# Tuning an antibody against a PIN domain nuclease

The target was a PIN domain nuclease from a Longimicrobium toxin-antitoxin system, possibly one domain of a longer protein. The binding site spanned several helices and loops, mixing hydrophobic side chains with charges of both signs.

Target sequence: MNRVLLDTHTFLWLTLEDGRLSSAARAMIDAEDTRALVSIVSLWEIGIKSGIGKLDLPDDFDSFVAAELRKRAIAILDLELAHVYRVHALPLHHRDPFDRMLVAQSLAEGIPVVGRDRELDAYGVDRRW

The binder was an antibody Fv, with heavy (HC) and light (LC) chains each numbered sequentially.

Starting sequences: VH: EVQLQESGAELMKPGASVKISCKATGYTYLLLSVEWIKQRPGHSLEWIGEIDVFFNEAYYNEKVKGKVTFTADASSNTAYMQLSSLTSEDSAVYYCARHFGGRIYWGQGTTLTVSS VL: DIELTQSPATLSVTPGDSVSLSCRASQSIGKDLHWYQQKSHESPRLLIKYASELVSGIPSRFSGSGSGTDFTLSINSVETEDFGVYFCQQKLEYPLTFGGGTKLDIK

The predicted pose of the binder on its target:
Amino acid sequence: MNRVLLDTHTFLWLTLEDGRLSSAARAMIDAEDTRALVSIVSLWEIGIKSGIGKLDLPDDFDSFVAAELRKRAIAILDLELAHVYRVHALPLHHRDPFDRMLVAQSLAEGIPVVGRDRELDAYGVDRRW
Amino acid sequence: EVQLQESGAELMKPGASVKISCKATGYTYLLLSVEWIKQRPGHSLEWIGEIDVFFNEAYYNEKVKGKVTFTADASSNTAYMQLSSLTSEDSAVYYCARHFGGRIYWGQGTTLTVSS
Amino acid sequence: DIELTQSPATLSVTPGDSVSLSCRASQSIGKDLHWYQQKSHESPRLLIKYASELVSGIPSRFSGSGSGTDFTLSINSVETEDFGVYFCQQKLEYPLTFGGGTKLDIK
């Protein structure tokens, strides 16, 4: 079973059916031998921004997350102490702290990231798009 | 039903600035990003860029760098595009567009005329 | 920037004819190509997403095919309401780009 980590953009574009999601990303996420993961950090960012009105979701936050994870068989990648250690060791490329944690999780777990942001390539992640 | 309502037609002089609005109506749980597209008479569609309110990110076509600024007001569900230092080449119809539910919703278009 | 070349520029047909419109990308874009219809004085309308996926509510006489660099929009038995301009768009990478359009005219 191949695991892929969705960045926050990819998770939102997938769950909101946004056309900015690339065809290759769609195919990879839907592949029979692939398990898509979303970071708990991404869900935290979404929860924060929904709660302060920066994002209107189709349902309340809890219901939206539960339904979309179940519907698409997406697993949560929890935050581990090893991920925190890894983010501390990352080079300084002036990145959003949410993105830096996703990079750290990807590198620590050896999991490719599905994401459009080419700036992640500077960290040496296996970025797919 | 989702509707994108753009601000009305504008007649402007060269050198001025204009701000075009795009308000989403018809539902209460949506979101997020707006694309802007230019169409000059007899020309194809030209992607100007997009703003993503959730990520607070704006992406501009390099061809419009320095001419265009995107902003948004989430509380009014309205996106804005400001064009500065207007010239006759800015005369066009400007559309806003937004993805949702496997569809794209388009504003009715804002006609901008820049004449000396 | 990824350039999209549409051909022919104009296509004149009689209602009932079947037609194919071409869009060629300057580099591979996988299936990240989308087709729009624009009738006179109207906003564009999305017909086909991801090269071949028919959008809900679009008549089944429209279909799309292709991947990589060569794409085709087909209209089986053109109706009078189908006359207008057709654009392809790539959404793989910024800046997003459109083709020059194919005008479908009545013969």

Every structure and binding outcome here was computed, and nothing was measured. Each step mutated the parent sequence, meaning the best design up to that point.

## The CDR3 loops

Step 1 made HC G101Y, and the predicted interaction with the target was preserved. This CDR-H3 glycine had only brushed target L16 and E17, while tyrosine rested against L16 and P58. The added hydrophobic contact brought no clear benefit, so glycine stayed.

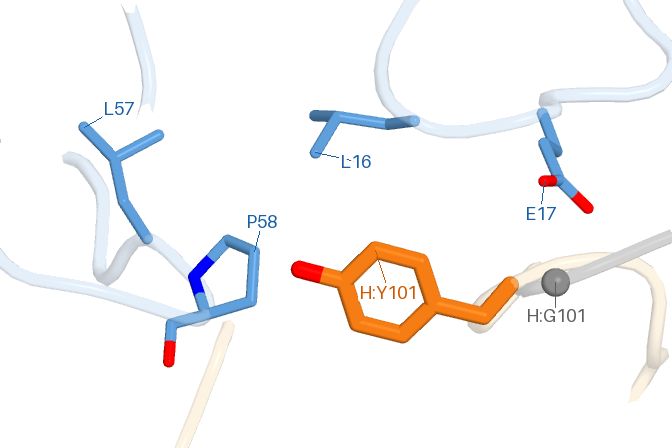
HC G101Y near target L16, E17 and P58, with the old side chain gray, the new one orange and target residues blue. The close-ups each come from a single predicted structure, whose polar contacts are dashed; the description keeps to bonds found in a majority of the models.

Step 2 tried LC Y94R in CDR-L3, and the modelled interface was likely as good as the parent's. Tyrosine had packed against target R116 and hydrogen-bonded to it. Arginine kept the packing but replaced the bond with a close pairing of positive charges. Though tolerated, it was not kept.

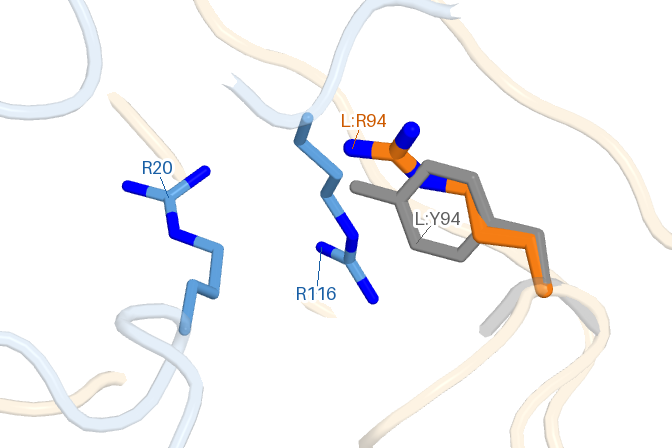
LC Y94R with target R20 and R116.

## CDR-H2 and its CDR-H1 neighbours

Step 3, HC L30G/F55Y, gave a binder predicted to be on par with the parent. Position 30 in CDR-H1 grazed target D56 both before and after. In CDR-H2, F55 had lain against target T8, H9 and L12, whereas tyrosine retained only H9. The hydrogen bond to H9 also passed from HC E57 to HC D52. The parent was unchanged.

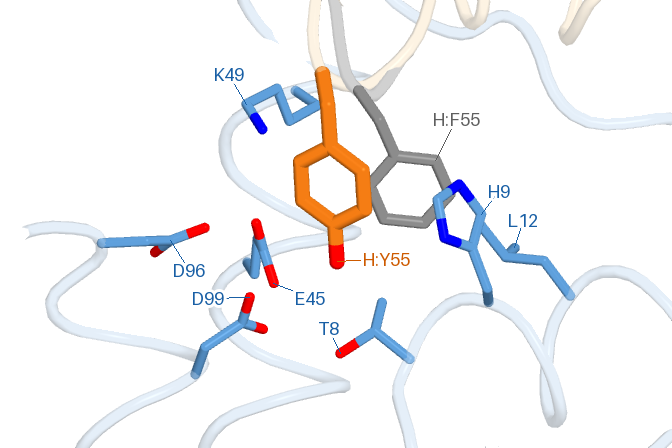
HC F55Y among target T8, H9, L12, E45, D96 and D99.

In step 4, HC F55K/N56D strengthened the predicted interaction. K55 gave up phenylalanine's contacts with target T8 and L12 but kept H9 and formed salt bridges with E45, D96 and D99. That acidic cluster plausibly suited a lysine, even with target K49 nearby. HC N56 had made no lasting contact, while aspartate paired with target K54. HC D52 again took over the bond to H9. The mutations shared the credit, and both entered the parent sequence.

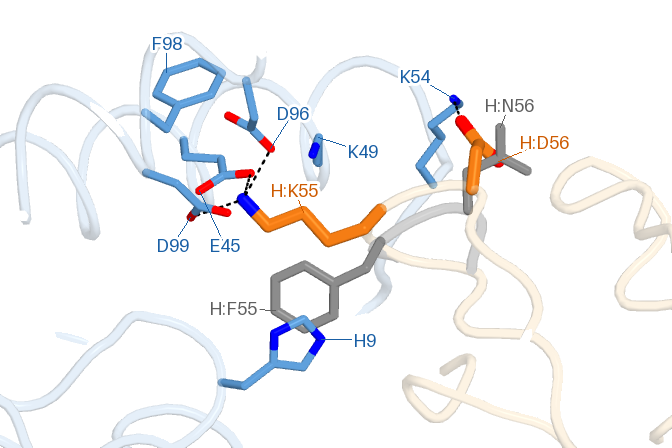
HC F55K/N56D with target E45, K49, K54, D96 and D99.

Step 5 introduced HC S33Q/D52P, and the modelled interface was likely worse than the parent's. HC S33 had hydrogen-bonded to target R20, which glutamine scarcely reached. Proline leaned on target H9 but could not supply aspartate's hydrogen bond. Either polar loss may have mattered, despite new backbone bonds elsewhere, and the pair was dropped.

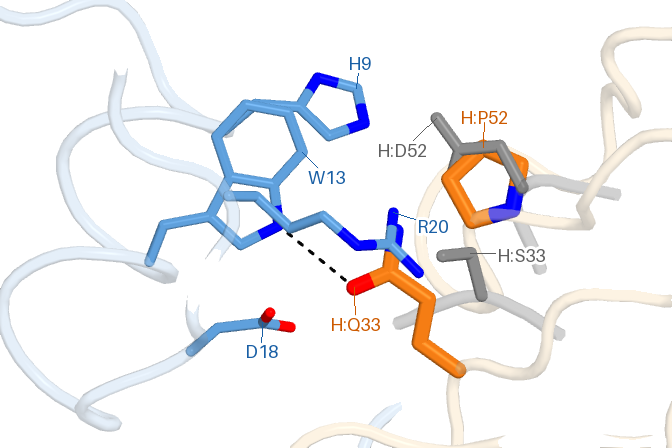
HC S33Q/D52P beside target H9, W13 and R20.

Step 6, HC L32K in CDR-H1, produced a likely better binder. Leucine had packed against target L12. Lysine instead engaged a target loop, making a salt bridge with D56 and a hydrogen bond to the G53 backbone. Alongside it, HC L30 gained a backbone-to-backbone bond with target D56, and HC L31 settled against L55.

This anchoring seemed to outweigh losing the bond from HC S33 to target R20 and the salt bridge from LC E93 to target R118. K32 was carried forward.

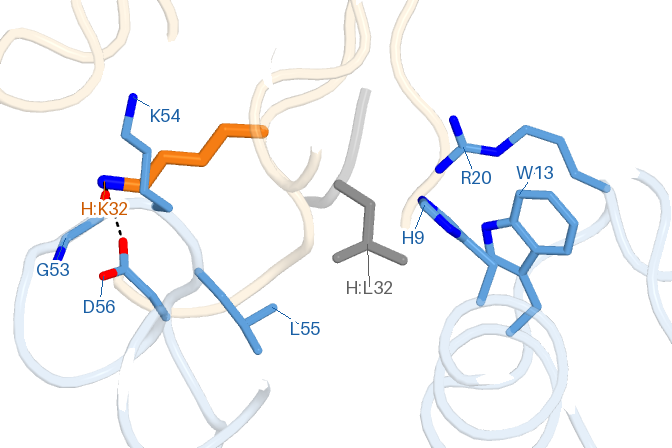
HC L32K with target G53, K54, L55 and D56.

With HC S33I in step 7, the computed interaction weakened. Serine now made only glancing contact with target R20, while isoleucine packed against both W13 and R20, and HC E35 gained a salt bridge to R20. These gains did not explain the decline, though a larger side chain may have fitted awkwardly. Serine stayed.

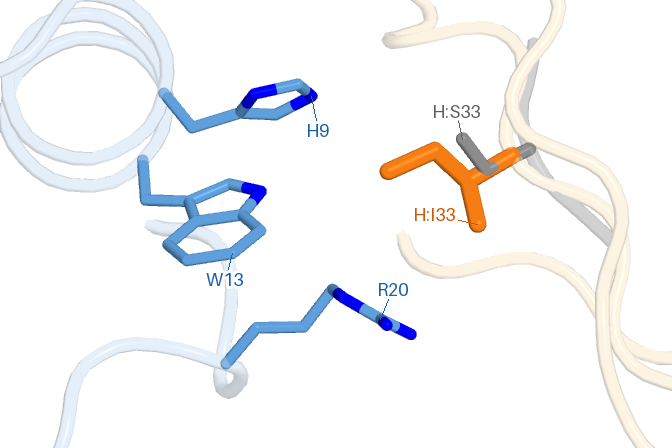
HC S33I next to target H9, W13 and R20.

## CDR-H3, CDR-H1 and CDR-L2

Step 8 made HC G102Y in CDR-H3, with a modelled interface about equal to the parent's. Both residues hydrogen-bonded to target E17 backbone to backbone, a contact that needs no particular side chain. LC E93 regained its salt bridge with target R118, but the variant was not adopted.

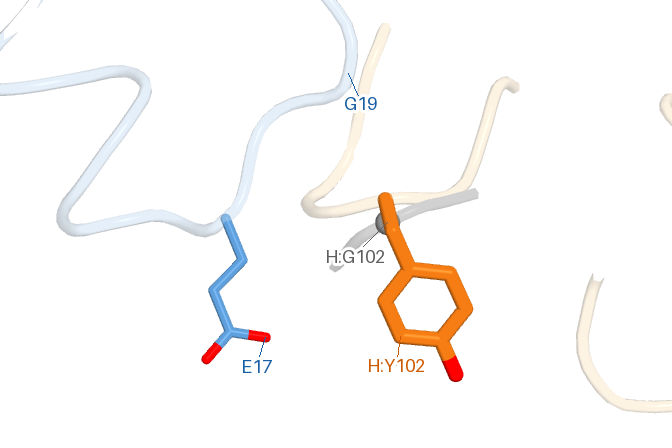
HC G102Y by target E17 and G19.

Step 9 combined HC L31W with LC E53W, and the result was predicted to be a far poorer binder. HC L31 had nestled against target L12, L16 and L55, and LC E53 in CDR-L2 had formed a salt bridge with target R26. The variant could not be placed reliably, so its contacts were unknown. Crowding at the first site or lost charge at the second could have been responsible, and both mutations were discarded.

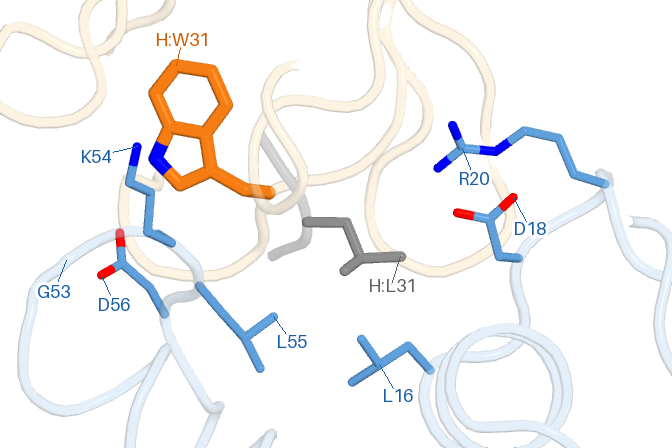
HC L31W, laid onto the parent's pose, near target L16, L55 and D56.

In step 10, HC K32E weakened the predicted interaction. Reversing the charge removed the links to target G53 and D56. Glutamate found a salt bridge with target R20 and packed on L55, but sat close to the negative D18. The neighbouring contacts gained in step 6 also disappeared. This supported the idea that lysine held CDR-H1 against the target loop, and K32 remained.

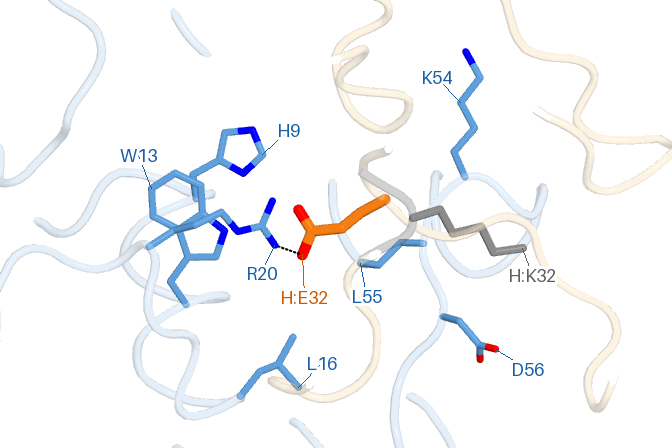
HC K32E with target R20, L55 and D56.

Step 11 tested HC L30G alone, and the modelled interface was likely better than the parent's. Leucine and glycine made the same backbone bond to target D56. Elsewhere, LC Y50 lost its packing on target G19 and the LC E93 salt bridge to R118 returned, though that bridge had also returned in steps 8 and 10 without a gain.

Glycine's flexibility may have eased the backbone pairing, which was absent when L30G accompanied F55Y in step 3. G30 joined the parent sequence.

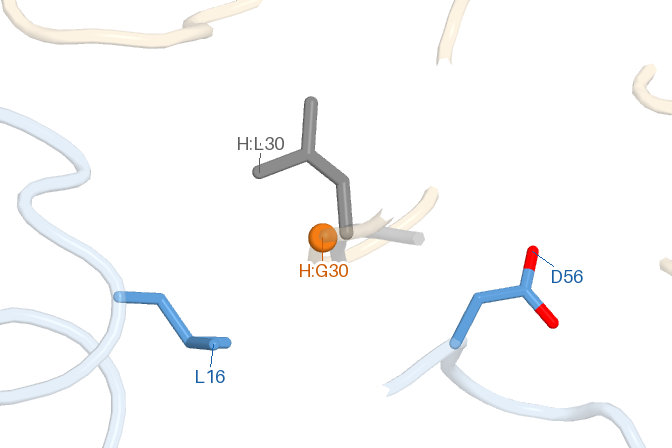
HC L30G near target L16 and D56.

## Around target R20 and K54

Step 12, HC H99R in CDR-H3, was predicted to bind about as well as the parent. Arginine packed against target D18 and R20 just as histidine had, but brought positive charge close to R20. A new bond from LC K91 to the target L21 backbone may have compensated. Histidine was retained.

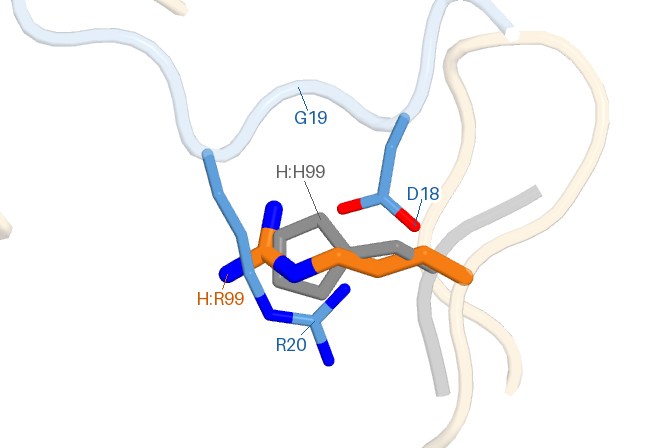
HC H99R against target D18, G19 and R20.

With HC D56T in step 13, the computed interaction was preserved. By then the CDR-H2 aspartate had only a faint contact with target K54, and threonine formed a hydrogen bond to it. Negative charge therefore seemed dispensable here in this parent, which kept its aspartate.

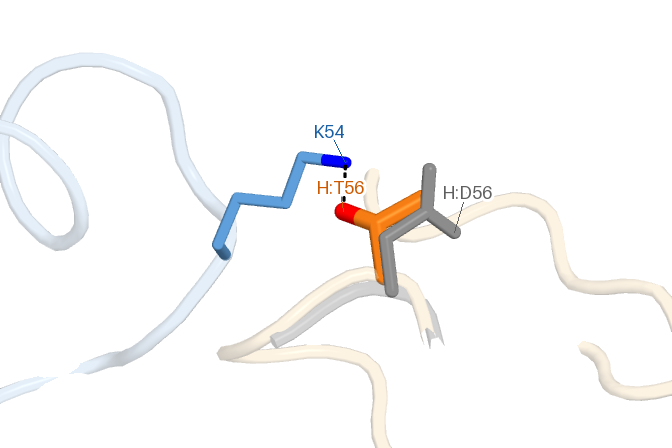
HC D56T and target K54.

Step 14 made HC S33P/E57D, and the modelled interface was likely far worse than the parent's. Proline pressed against target R20, which serine had only skimmed, and neither acid at HC position 57 held a stable contact. HC Y29 lost target L57, HC K32 lost its packing on target K54, and HC G102 lost its bond to target E17. Proline may have distorted CDR-H1, although its effect was not isolated. The pair was dropped.

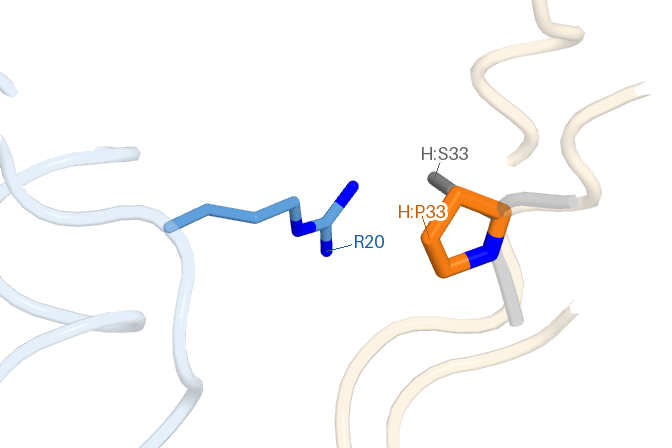
HC S33P beside target R20.

Step 15, HC F54H/D56K, gave a likely much poorer binder. HC F54 had sat among target T8, L12, E45, I46, K49 and L55, with its backbone bonded to K49, while HC D56 lightly touched target K54. No dependable pose emerged for the variant. Histidine may have been too polar for the pocket, or the new lysine may have repelled target K54. Neither mutation was kept.

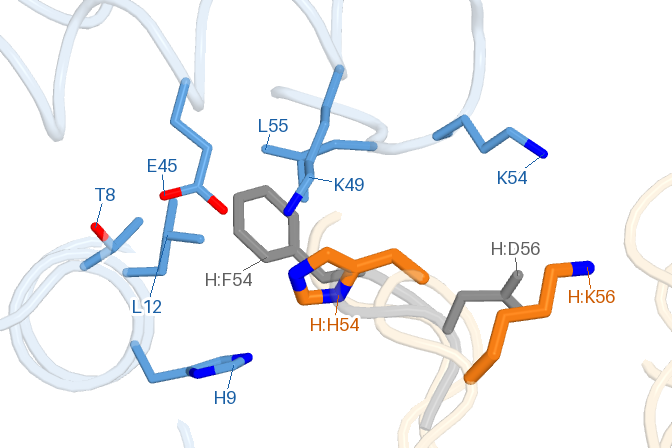
HC F54H/D56K with target L12, E45, K49, K54 and L55.

## What this target wants

The best design came from step 11 and carried HC L30G/L32K/F55K/N56D. It had a confidently modelled interface and was predicted to bind far better than the starting antibody.

Final sequences: VH: EVQLQESGAELMKPGASVKISCKATGYTYGLKSVEWIKQRPGHSLEWIGEIDVFKDEAYYNEKVKGKVTFTADASSNTAYMQLSSLTSEDSAVYYCARHFGGRIYWGQGTTLTVSS VL: DIELTQSPATLSVTPGDSVSLSCRASQSIGKDLHWYQQKSHESPRLLIKYASELVSGIPSRFSGSGSGTDFTLSINSVETEDFGVYFCQQKLEYPLTFGGGTKLDIK

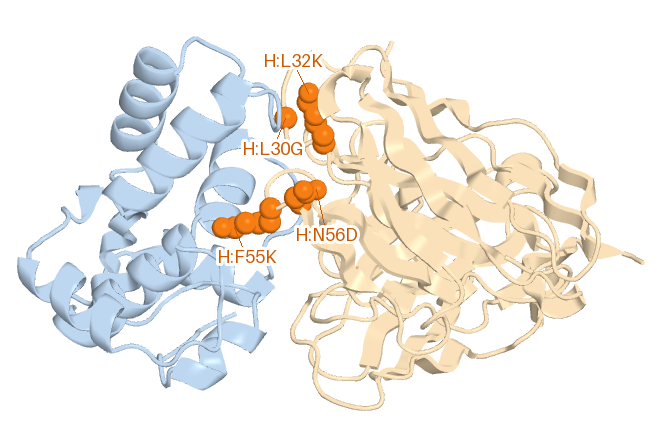
The whole final complex, with the target pale blue, the binder pale orange and side chains that differ from the start as orange spheres.

The predictions favored lysine at HC 32, reaching target D56 and the G53 backbone, with glycine at HC 30 pairing with the same loop. They also favored lysine at HC 55, facing target E45, D96 and D99, although it was only tested together with HC N56D. Aspartate and threonine served equally at HC 56.

Hydrophobic packing came from HC Y29, L31 and F54, with F54 in the pocket lined by target L12, I46 and L55. Acidic side chains held other parts of the site: HC E50 at target R20, HC D52 at H9, LC D32 at S23, LC E53 at R26 and LC E93 at R118. LC Y50 lay across target L21, S23 and R26. These roles rested mainly on modelled contacts, since none of these residues was mutated alone.

The predictions argued against glutamate at HC 32 and for keeping the small serine at HC 33, where every variant with a replacement fared worse. The HC L31W/LC E53W and HC F54H/D56K combinations were also strongly disfavored. Tyrosine at HC 101 or 102, and arginine at HC 99 or LC 94, offered no predicted advantage.